Nanobody substitutions against a bacterial DUF4276 family protein

The starting design is a nanobody (VHH) that sits against a bacterial DUF4276 family protein, touching it mainly through CDR2 and CDR3. Every effect described here comes from how a predicted structure of the complex is rated, so both structures and outcomes are computed, not measured.

Target sequence: MNVYVEGGGDTNSLRAECRRGFAEFLKKAGLTGTMPRIIACGSRRDAYNSFCIAIRQGTPAMLLVDSEESVIAVAQQHTDPDQWQPWLHLRQRQGDGWEKPAGSDDQQCHLMTQCMESWLIADSAALTKFFGQGFRTHLLPQGDVERIAKQQVYDLLENATRSTTKGRYGKGAHSFTLLALIDPAKVQQASPWAQRFITQLHARMSS

Starting nanobody: EVQLVESGGGVVQPGGSLRLSCVASRIITNLDVMAWYRQTPGNQRDWLATIYVLDRLNYADSVKGRFTVSRDNAKNTVYLQMNSLRPEDTALYYCRDKRRGYWGQGTLVTVSS

The predicted pose of the binder on its target:
């Protein structure tokens, strides 16, 4: 099973950090001993293209990308998240316009809603421990992280961290280190899309 | 080998209540994502509810407000409390481990006067 993720930019160092961050997160989510291969693709377009190649080749695969904005209502109408339609969201989003590749289904595509940093703010205790003195925990949301726009998530992180001894949150400096430290149970509680991803990945790796 | 065992089904009058139990075998080391389904003859299994990590709950519209899922990790058991039962709730009720894909054998609920 290959999991193609958006992340890691253009450098080998960032891609290695991306793979390490997701690997530690998934181990904490209970996948130790049954880990997928994590492919850090850099851009969301490269992740999609690599996923499409894997599907054509018959390689077991999942795609994980940011939703970039609120997931459209019709894509998540059903009260069972297993029946949601992430490909409908990605097809209709102006910046994406991606068709579901023939031979794939909606359960092979998952969204970080609205971005990976939405997962980070779900675990304020881990952020407090990492950033230390000066971290402003009260600025972080309680509960639903998926309604917070991507820019607002970055603004919250900047504001909560700007006076810490580790300094302001920086995506290249902190993101994947924090991904390795946060509690996946808290992420799943705060993000139904994350819960959907982890549940489906467990089922695929258990069979 | 049986991984999930449902119990607590029976005959009840409309407006009544039942509590179903789903006991997981020791091979199932956590109950992190557990779900309830039901099936009437000739139909697909209908999803009813899922309980996730930290007790996050999702319910189908048809049972929301009447059914409640809970979990007791010490007893390796998930429960379905069914209140205000209706004749259309008559079905075979299944528990599922959604992470491992296991199904129980089902327990029959009959709602009739």
């Amino acid at each position: 099973m290959n999991v193609y993720v958006e992340g890691g930019g253009d450098t080998n160092s960032l891609r290695a950090e991306c793979r390490r961050g997701f690997a530690e997160f998934l181990k904490k989510a209970g996948l130790t001993g049954t880990m997928p291969r994590i492919i850090a693709c850099g851009s969301r377009r490269d992740a999609y293209n690599s996923f499409c190649i894997a599907i054509r080749q018959g390689t077991p695969a999942m795609l994980l990308v940011d939703s970039e904005e609120s997931v459209i209502a019709v894509a998540q109408q059903h009260t069972d998240p297993d029946q949601w339609q992430p490909w409908l969201h990605l097809r209709q989003r102006q910046g994406d316009g991606w068709e579901k590749p023939a031979g794939s289904d909606d359960q092979q595509c998952h969204l970080m809603t609205q971005c990976m940093e939405s997962w980070l703010i779900a675990d304020s205790a881990a952020l407090t421990k990492f950033f230390g003195q000066g971290f402003r925990t009260h600025l972080l949301p309680q509960g639903d992280v998926e309604r917070i726009a991507k820019q607002q998530v970055y603004d919250l992180l900047e504001n909560a961290t700007r006076s810490t001894t580790k300094g302001r949150y920086g995506k290249g400096a902190h993101s994947f280190t924090l991904l390795a430290l946060i509690d996946p149970a808290k992420v799943q509680q705060a993000s139904p899309w994350a819960q959907r991803f982890i549940t489906q990945l467990h089922a695929r790796m258990s069979s | 080998e049986v991984q999930l065992v449902e119990s607590g089904g029976g005959v009840v009058q409309p407006g009544g209540s039942l509590r179903l139990s789903c006991v997981a075998s020791r091979i199932i080391t956590n109950l992190d994502v557990m779900a309830w389904y039901r099936q009437t003859p000739g139909n697909q299994r209908d999803w009813l509810a899922t309980i996730y990590v930290l007790d996050r709950l999702n319910y189908a519209d048809s049972v929301k407000g009447r059914f409640t899922v809970s979990r007791d990790n010490a007893k390796n058991t998930v429960y379905l409390q069914m209140n205000s039962l209706r004749p259309e709730d008559t079905a075979l009720y299944y528990c599922r481990d959604k992470r491992r894909g296991y199904w129980g054998q089902g327990t029959l609920v009959t709602v009739s006067s």

Numbering is sequential along each chain and follows no antibody scheme. The site combines the target's Thr79 to Asp82 with a helical surface running from Ala185 to Ser206. In the binder's CDR2, Tyr52, Val53, Leu54 and Arg56 lie on that surface, while Asn58 and Tyr59 hydrogen-bond to target Thr79. Framework Trp47 rests on target Thr79 and Asp80. In CDR3, Lys98 forms salt bridges with target Asp80 and Asp82, and Arg99 reaches target Gln188, His202 and Ala203. Each step alters the parent, meaning the best design so far, and is compared with it. All substitutions are in the binder.

Arg99→Met is predicted to bind far more weakly, and the parent stays. The arginine hydrogen-bonds to target Gln188 and His202, lies against His202, and bonds backbone to backbone with Ala203. Methionine keeps much of the length but has neither the charge nor the flat, polar end. The variant has no reliable placement on the target, so which loss matters is unclear.

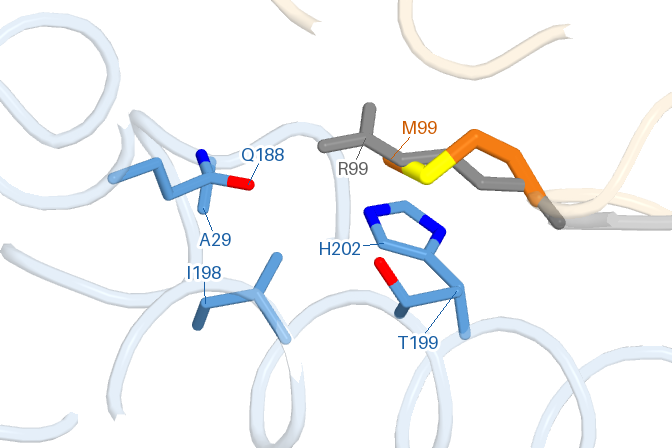
Arg99→Met near target Gln188, Thr199 and His202, with the old side chain in gray, the new one in orange and target residues in blue. The close-ups each come from a single predicted structure, whose polar contacts are dashed; the text goes by what most predictions agree on, which may be fewer bonds.

Leu54→Arg + Arg100→Ile comes out far behind in the prediction and is dropped. Leu54 rests on target Ala185 and Gln189, whereas Arg100 only grazes Ser206. A long, charged side chain may be a poor match for the alanine's methyl group, but the complex is no longer modelled with confidence and neither substitution can be singled out.

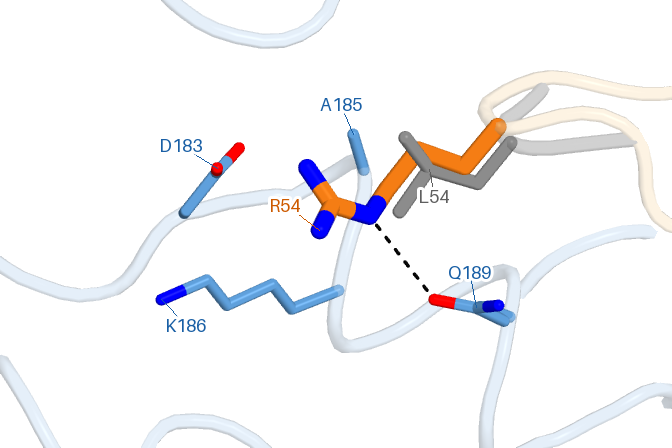
Leu54→Arg beside target Asp183, Ala185, Lys186 and Gln189.

Leu54→Phe is predicted to weaken binding greatly, so leucine remains. Phenylalanine is nonpolar too, yet it yields no dependable pose. The spot against target Ala185 and Gln189 appears to select for shape, and a rigid ring may not fit there.

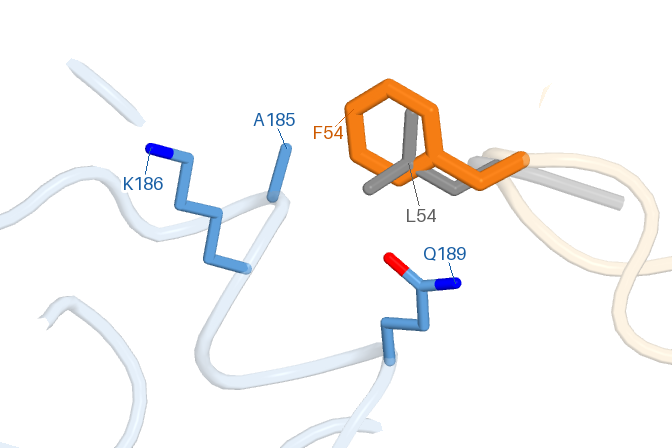
Leu54→Phe beside target Ala185, Lys186 and Gln189.

With Arg56→Glu, the design is predicted to bind much more weakly and is set aside. The arginine lies along target Gln189 and Pro192. Glutamate shortens the side chain and reverses its charge, either of which might explain why the prediction finds no convincing binding position.

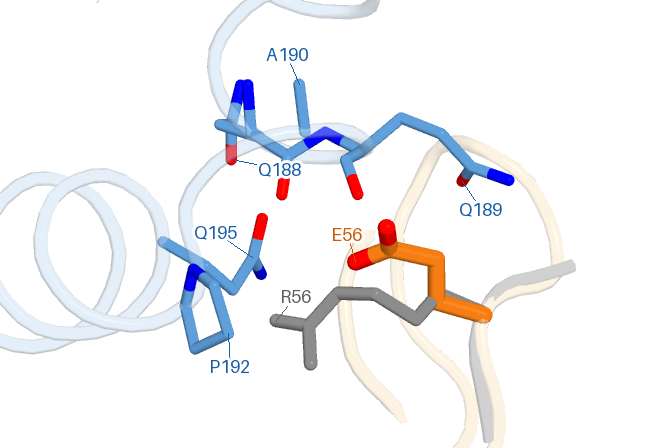
Arg56→Glu, with the variant laid onto the parent's pose, near target Gln189, Pro192 and Gln195.

Asn58→Val + Arg99→Thr falls far behind in the prediction and is not kept. Valine cannot reproduce the hydrogen bond from Asn58 to the backbone of target Thr79, and threonine has little of the reach that takes Arg99 to target Gln188 and His202. The resulting pose is uncertain, and either substitution could be responsible.

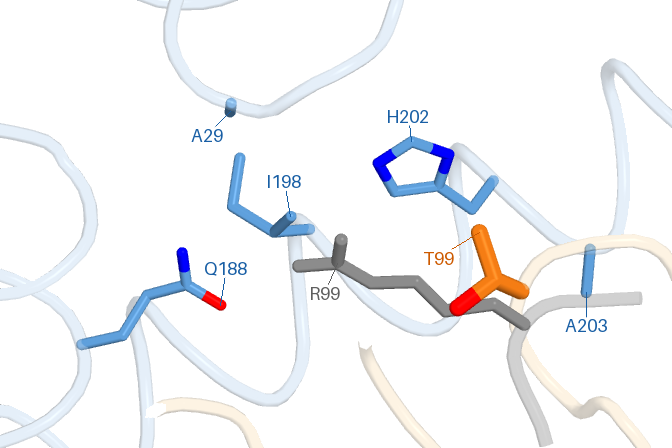
Arg99→Thr near target Gln188, Ile198, His202 and Ala203.

Tyr52→Arg is predicted to bind far more weakly, leaving the parent unchanged. The tyrosine lies against target Gln195, and the arginine variant has no trustworthy pose. A broad aromatic face may support that glutamine better than a flexible, charged chain does.

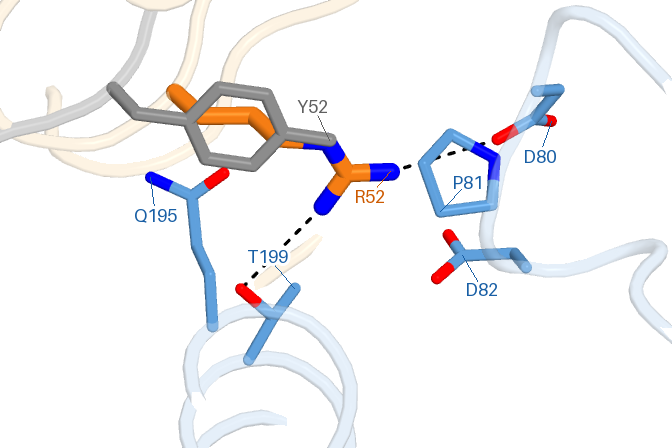
Tyr52→Arg near target Asp80, Pro81, Asp82 and Gln195.

Arg56→Lys comes out behind in the prediction, so arginine is retained. Lysine still touches target Gln189 and adds a hydrogen bond to its backbone, but gives up the contact with Pro192. Binder Asn58 also loses its bond to the backbone of target Thr79. Positive charge alone seems insufficient, and arginine's longer reach and flat end may help seat this part of CDR2.

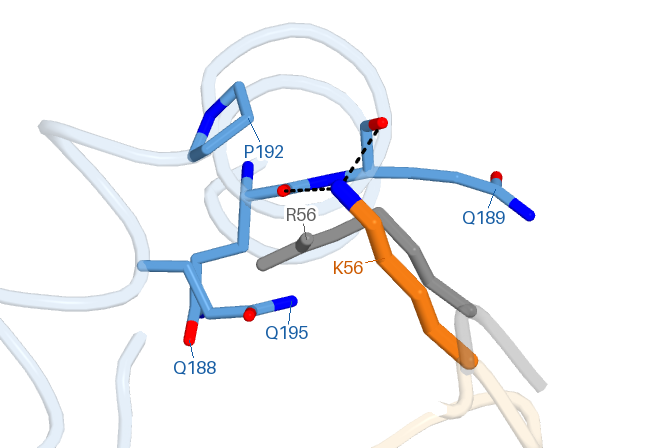
Arg56→Lys beside target Gln188, Gln189, Pro192 and Gln195.

Val33→Thr, in CDR1, is predicted to weaken binding sharply and is discarded. Valine only brushes target Thr199, and threonine has nearly the same shape, with a hydroxyl in place of a methyl. The variant nevertheless cannot be placed with confidence, which so faint a contact does not explain.

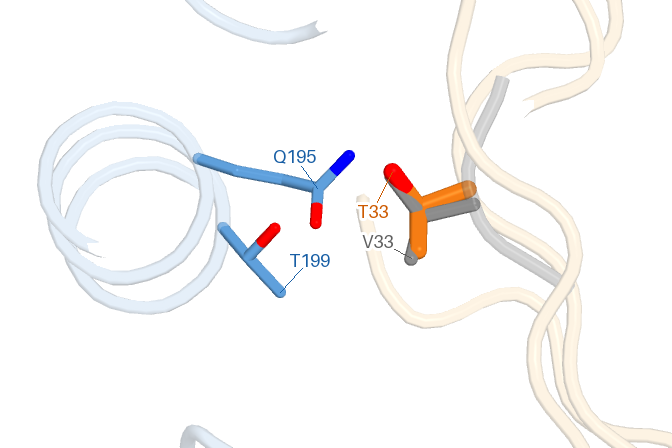
Val33→Thr near target Gln195 and Thr199.

Tyr59→Phe + Arg100→Lys is predicted to bind more tightly and becomes the parent. Binder residue 59 bonds to target Thr79 through its backbone, so removing the tyrosine hydroxyl leaves that bond intact. Lys100 skims target Ser206 just as the arginine does. The contacts offer no reason for the gain, and this step alone cannot assign it to either substitution.

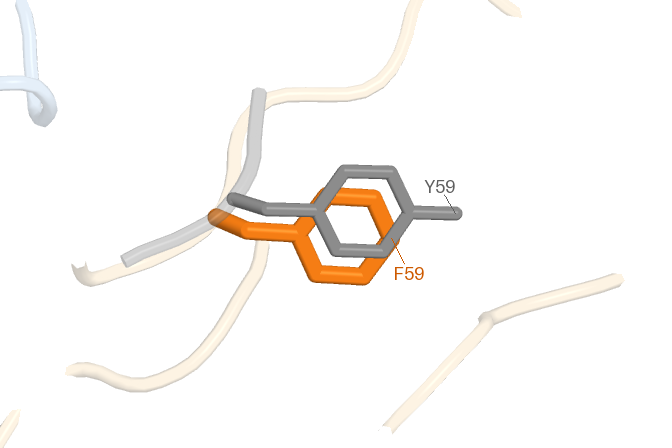
Tyr59→Phe, with no target residue close enough to be drawn.

Tyr52→Val + Phe59→His comes out far behind in the prediction and goes no further. His59 keeps the backbone bond to target Thr79, but Val52 touches Pro81 instead of Gln195, and the nanobody shifts. Binder Val53 leaves target Ala185, and binder Leu54 leaves both Ala185 and Gln189. Losing the large ring at 52 may let CDR2 slip, although a contribution from His59 cannot be excluded.

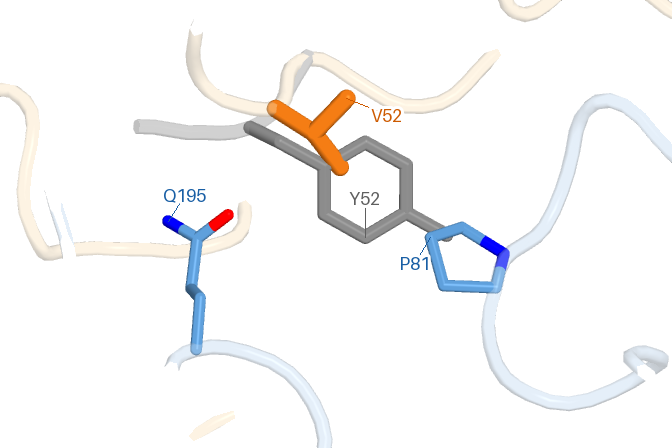
Tyr52→Val near target Pro81 and Gln195, with the old binder laid onto the new pose.

For Tyr52→Leu + Lys100→Arg, predicted binding is much weaker, and the parent stands. Leucine removes the aromatic face that meets target Gln195, while arginine restores the original residue at the edge near Ser206. No credible pose emerges. The result fits a need for a large ring at 52, but the two substitutions are not separated.

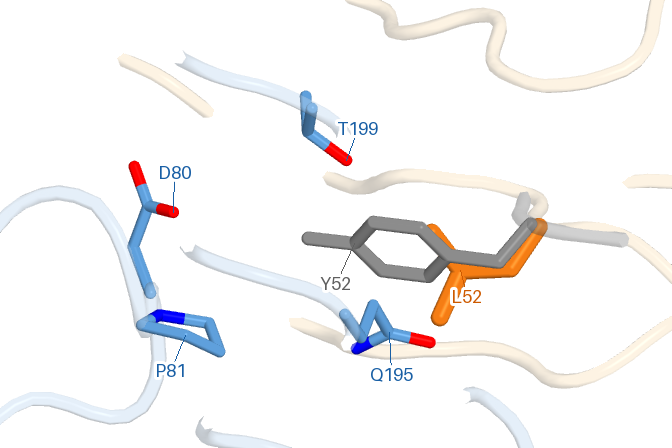
Tyr52→Leu, with the variant laid onto the parent's pose, near target Pro81, Gln195 and Thr199.

Phe59→Tyr leaves predicted binding about the same, and phenylalanine stays. The backbone bond to target Thr79 is present with either ring. Because this variant differs from the starting design only by Lys100, it suggests that the lysine supplies most of the earlier gain, for reasons its marginal contact does not reveal.

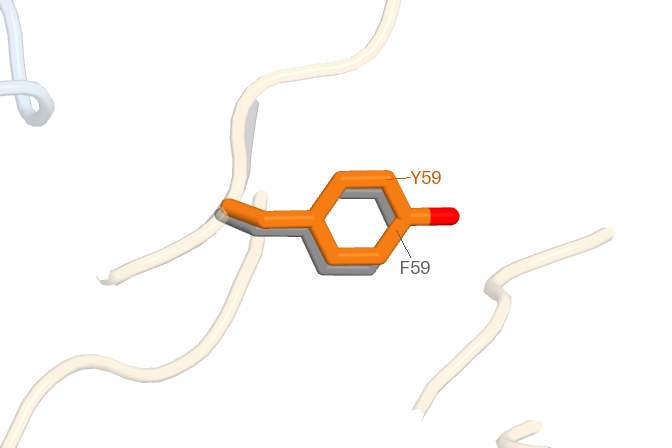
Phe59→Tyr, with no target residue near enough to appear.

Tyr52→His is predicted to bind far more weakly and is not adopted. Histidine is aromatic, but the prediction no longer settles on a clear pose. Its smaller, more polar ring probably cannot cover target Gln195 as tyrosine does.

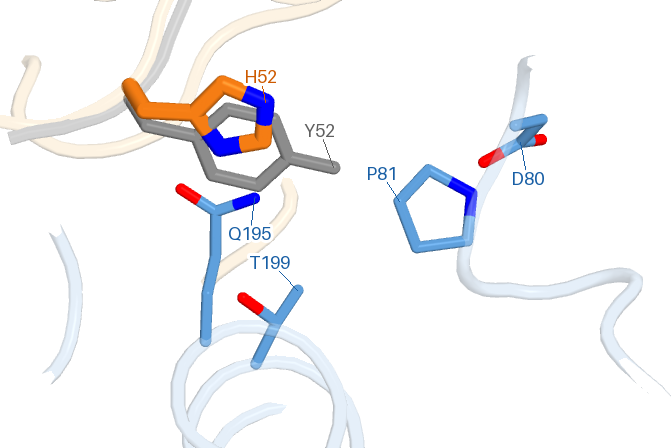
Tyr52→His, with the variant laid onto the parent's pose, near target Asp80, Pro81, Gln195 and Thr199.

Tyr52→Trp comes out about level in the prediction, so the parent keeps tyrosine. Tryptophan holds the contact with target Gln195 and extends to Pro81 and Thr199. Binder Val33 and Arg99 also settle against target Thr199, the arginine with a hydrogen bond, while binder Val53 loses target Ala185. A large aromatic ring seems to be what this position needs, though the added contacts bring no net predicted benefit.

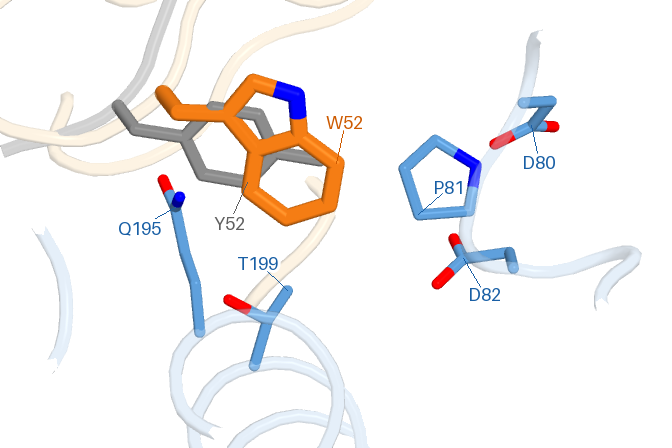
Tyr52→Trp beside target Pro81, Asp82, Gln195 and Thr199.

Leu54→Met is predicted to strengthen binding and is carried forward. Methionine rests on the same target residues as leucine, Ala185 and Gln189, although binder Val53 lets go of Ala185. With no new partner to account for the gain, one plausible reading is that a flexible, unbranched nonpolar chain follows this helical surface more closely.

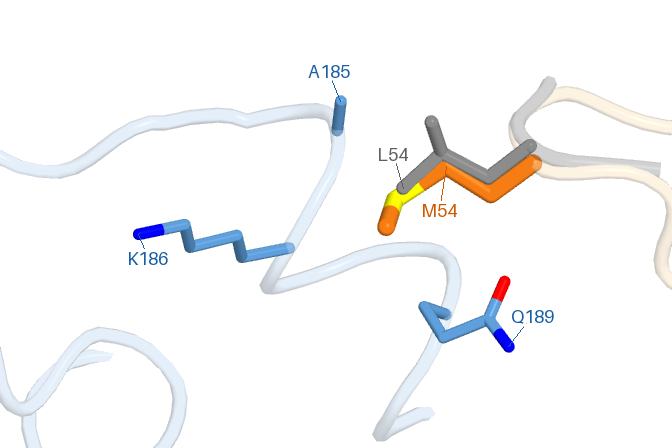
Leu54→Met beside target Ala185, Lys186 and Gln189.

Met54→Ile comes out far behind in the prediction, and methionine is retained. The fit against target Ala185 and Gln189 gives way to an uncertain pose. Isoleucine branches right next to the backbone, unlike leucine or methionine, and may crowd the contact or distort the CDR2 turn.

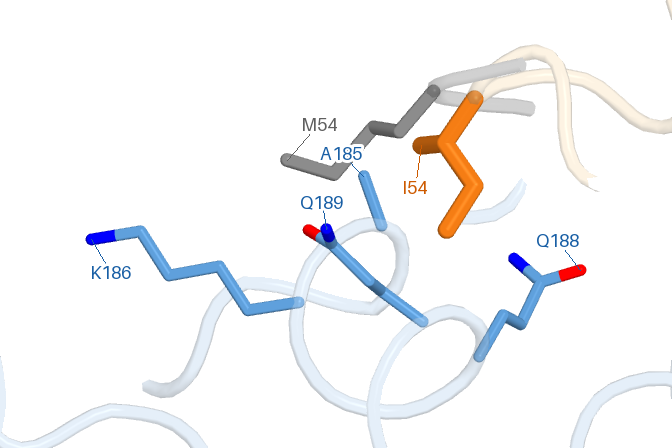
Met54→Ile beside target Ala185, Lys186, Gln188 and Gln189.

Arg99→Tyr is predicted to bind more tightly and replaces the parent. By this point the arginine hydrogen-bonds to target Gln188, lies against His202 and makes a backbone bond to Ser206. Tyrosine gives up the bond to Gln188, keeps the His202 and Ser206 contacts, and also rests on Thr199. Elsewhere, binder Trp47 loses a contact with target His78. Charge thus appears dispensable at 99. Arginine and tyrosine share a flat group that methionine and threonine lack, which may be what suits the surface beside His202.

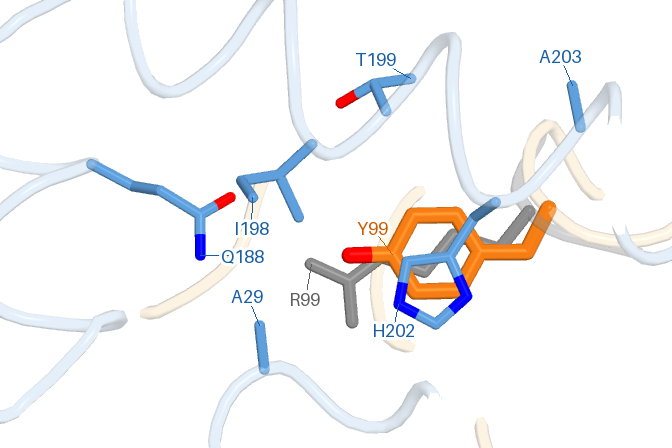
Arg99→Tyr near target Gln188, Ile198, Thr199 and His202.

The best design carries Leu54→Met + Tyr59→Phe + Arg99→Tyr + Arg100→Lys. It comes out far ahead of the starting design in the prediction, and its interface is modelled with moderate confidence.

Final nanobody: EVQLVESGGGVVQPGGSLRLSCVASRIITNLDVMAWYRQTPGNQRDWLATIYVMDRLNFADSVKGRFTVSRDNAKNTVYLQMNSLRPEDTALYYCRDKYKGYWGQGTLVTVSS

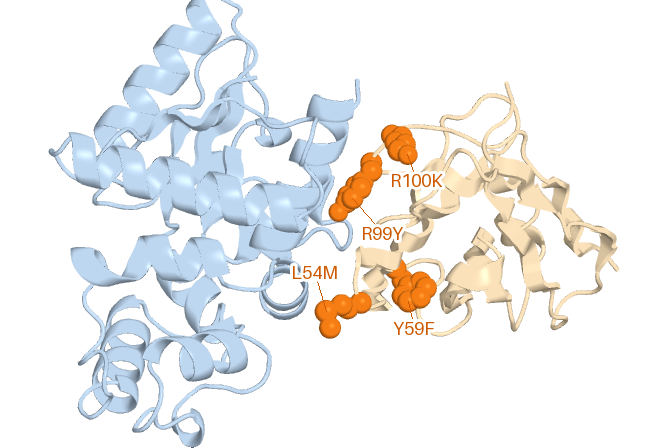
The whole final complex, with the target in pale blue, the binder in pale orange and the side chains that differ from the start as orange spheres.

Against this target, the predictions favor a binder that lays well-shaped side chains along the helical surface. Binder position 52 wants a large aromatic residue, tyrosine or tryptophan, against target Gln195. Position 54 prefers methionine on target Ala185 and Gln189, with leucine next. Position 56 does best with arginine, which in the final model bonds to the backbone of target Gln189 and rests on Pro192. Position 99 favors a large, flat side chain beside target His202, with tyrosine ahead of arginine. Lysine appears preferable at 100, and 59 accepts phenylalanine or tyrosine, probably because it binds through its backbone.

The final model also keeps binder Trp47 on target Thr79 and Asp80, Val53 on target Gln188, Asn58 bonded to target Thr79, and Lys98 paired with target Asp82, though none of these is varied on its own. The predictions argue against smaller or charged residues at 52, phenylalanine or isoleucine at 54, glutamate or lysine at 56, methionine at 99 and threonine at 33.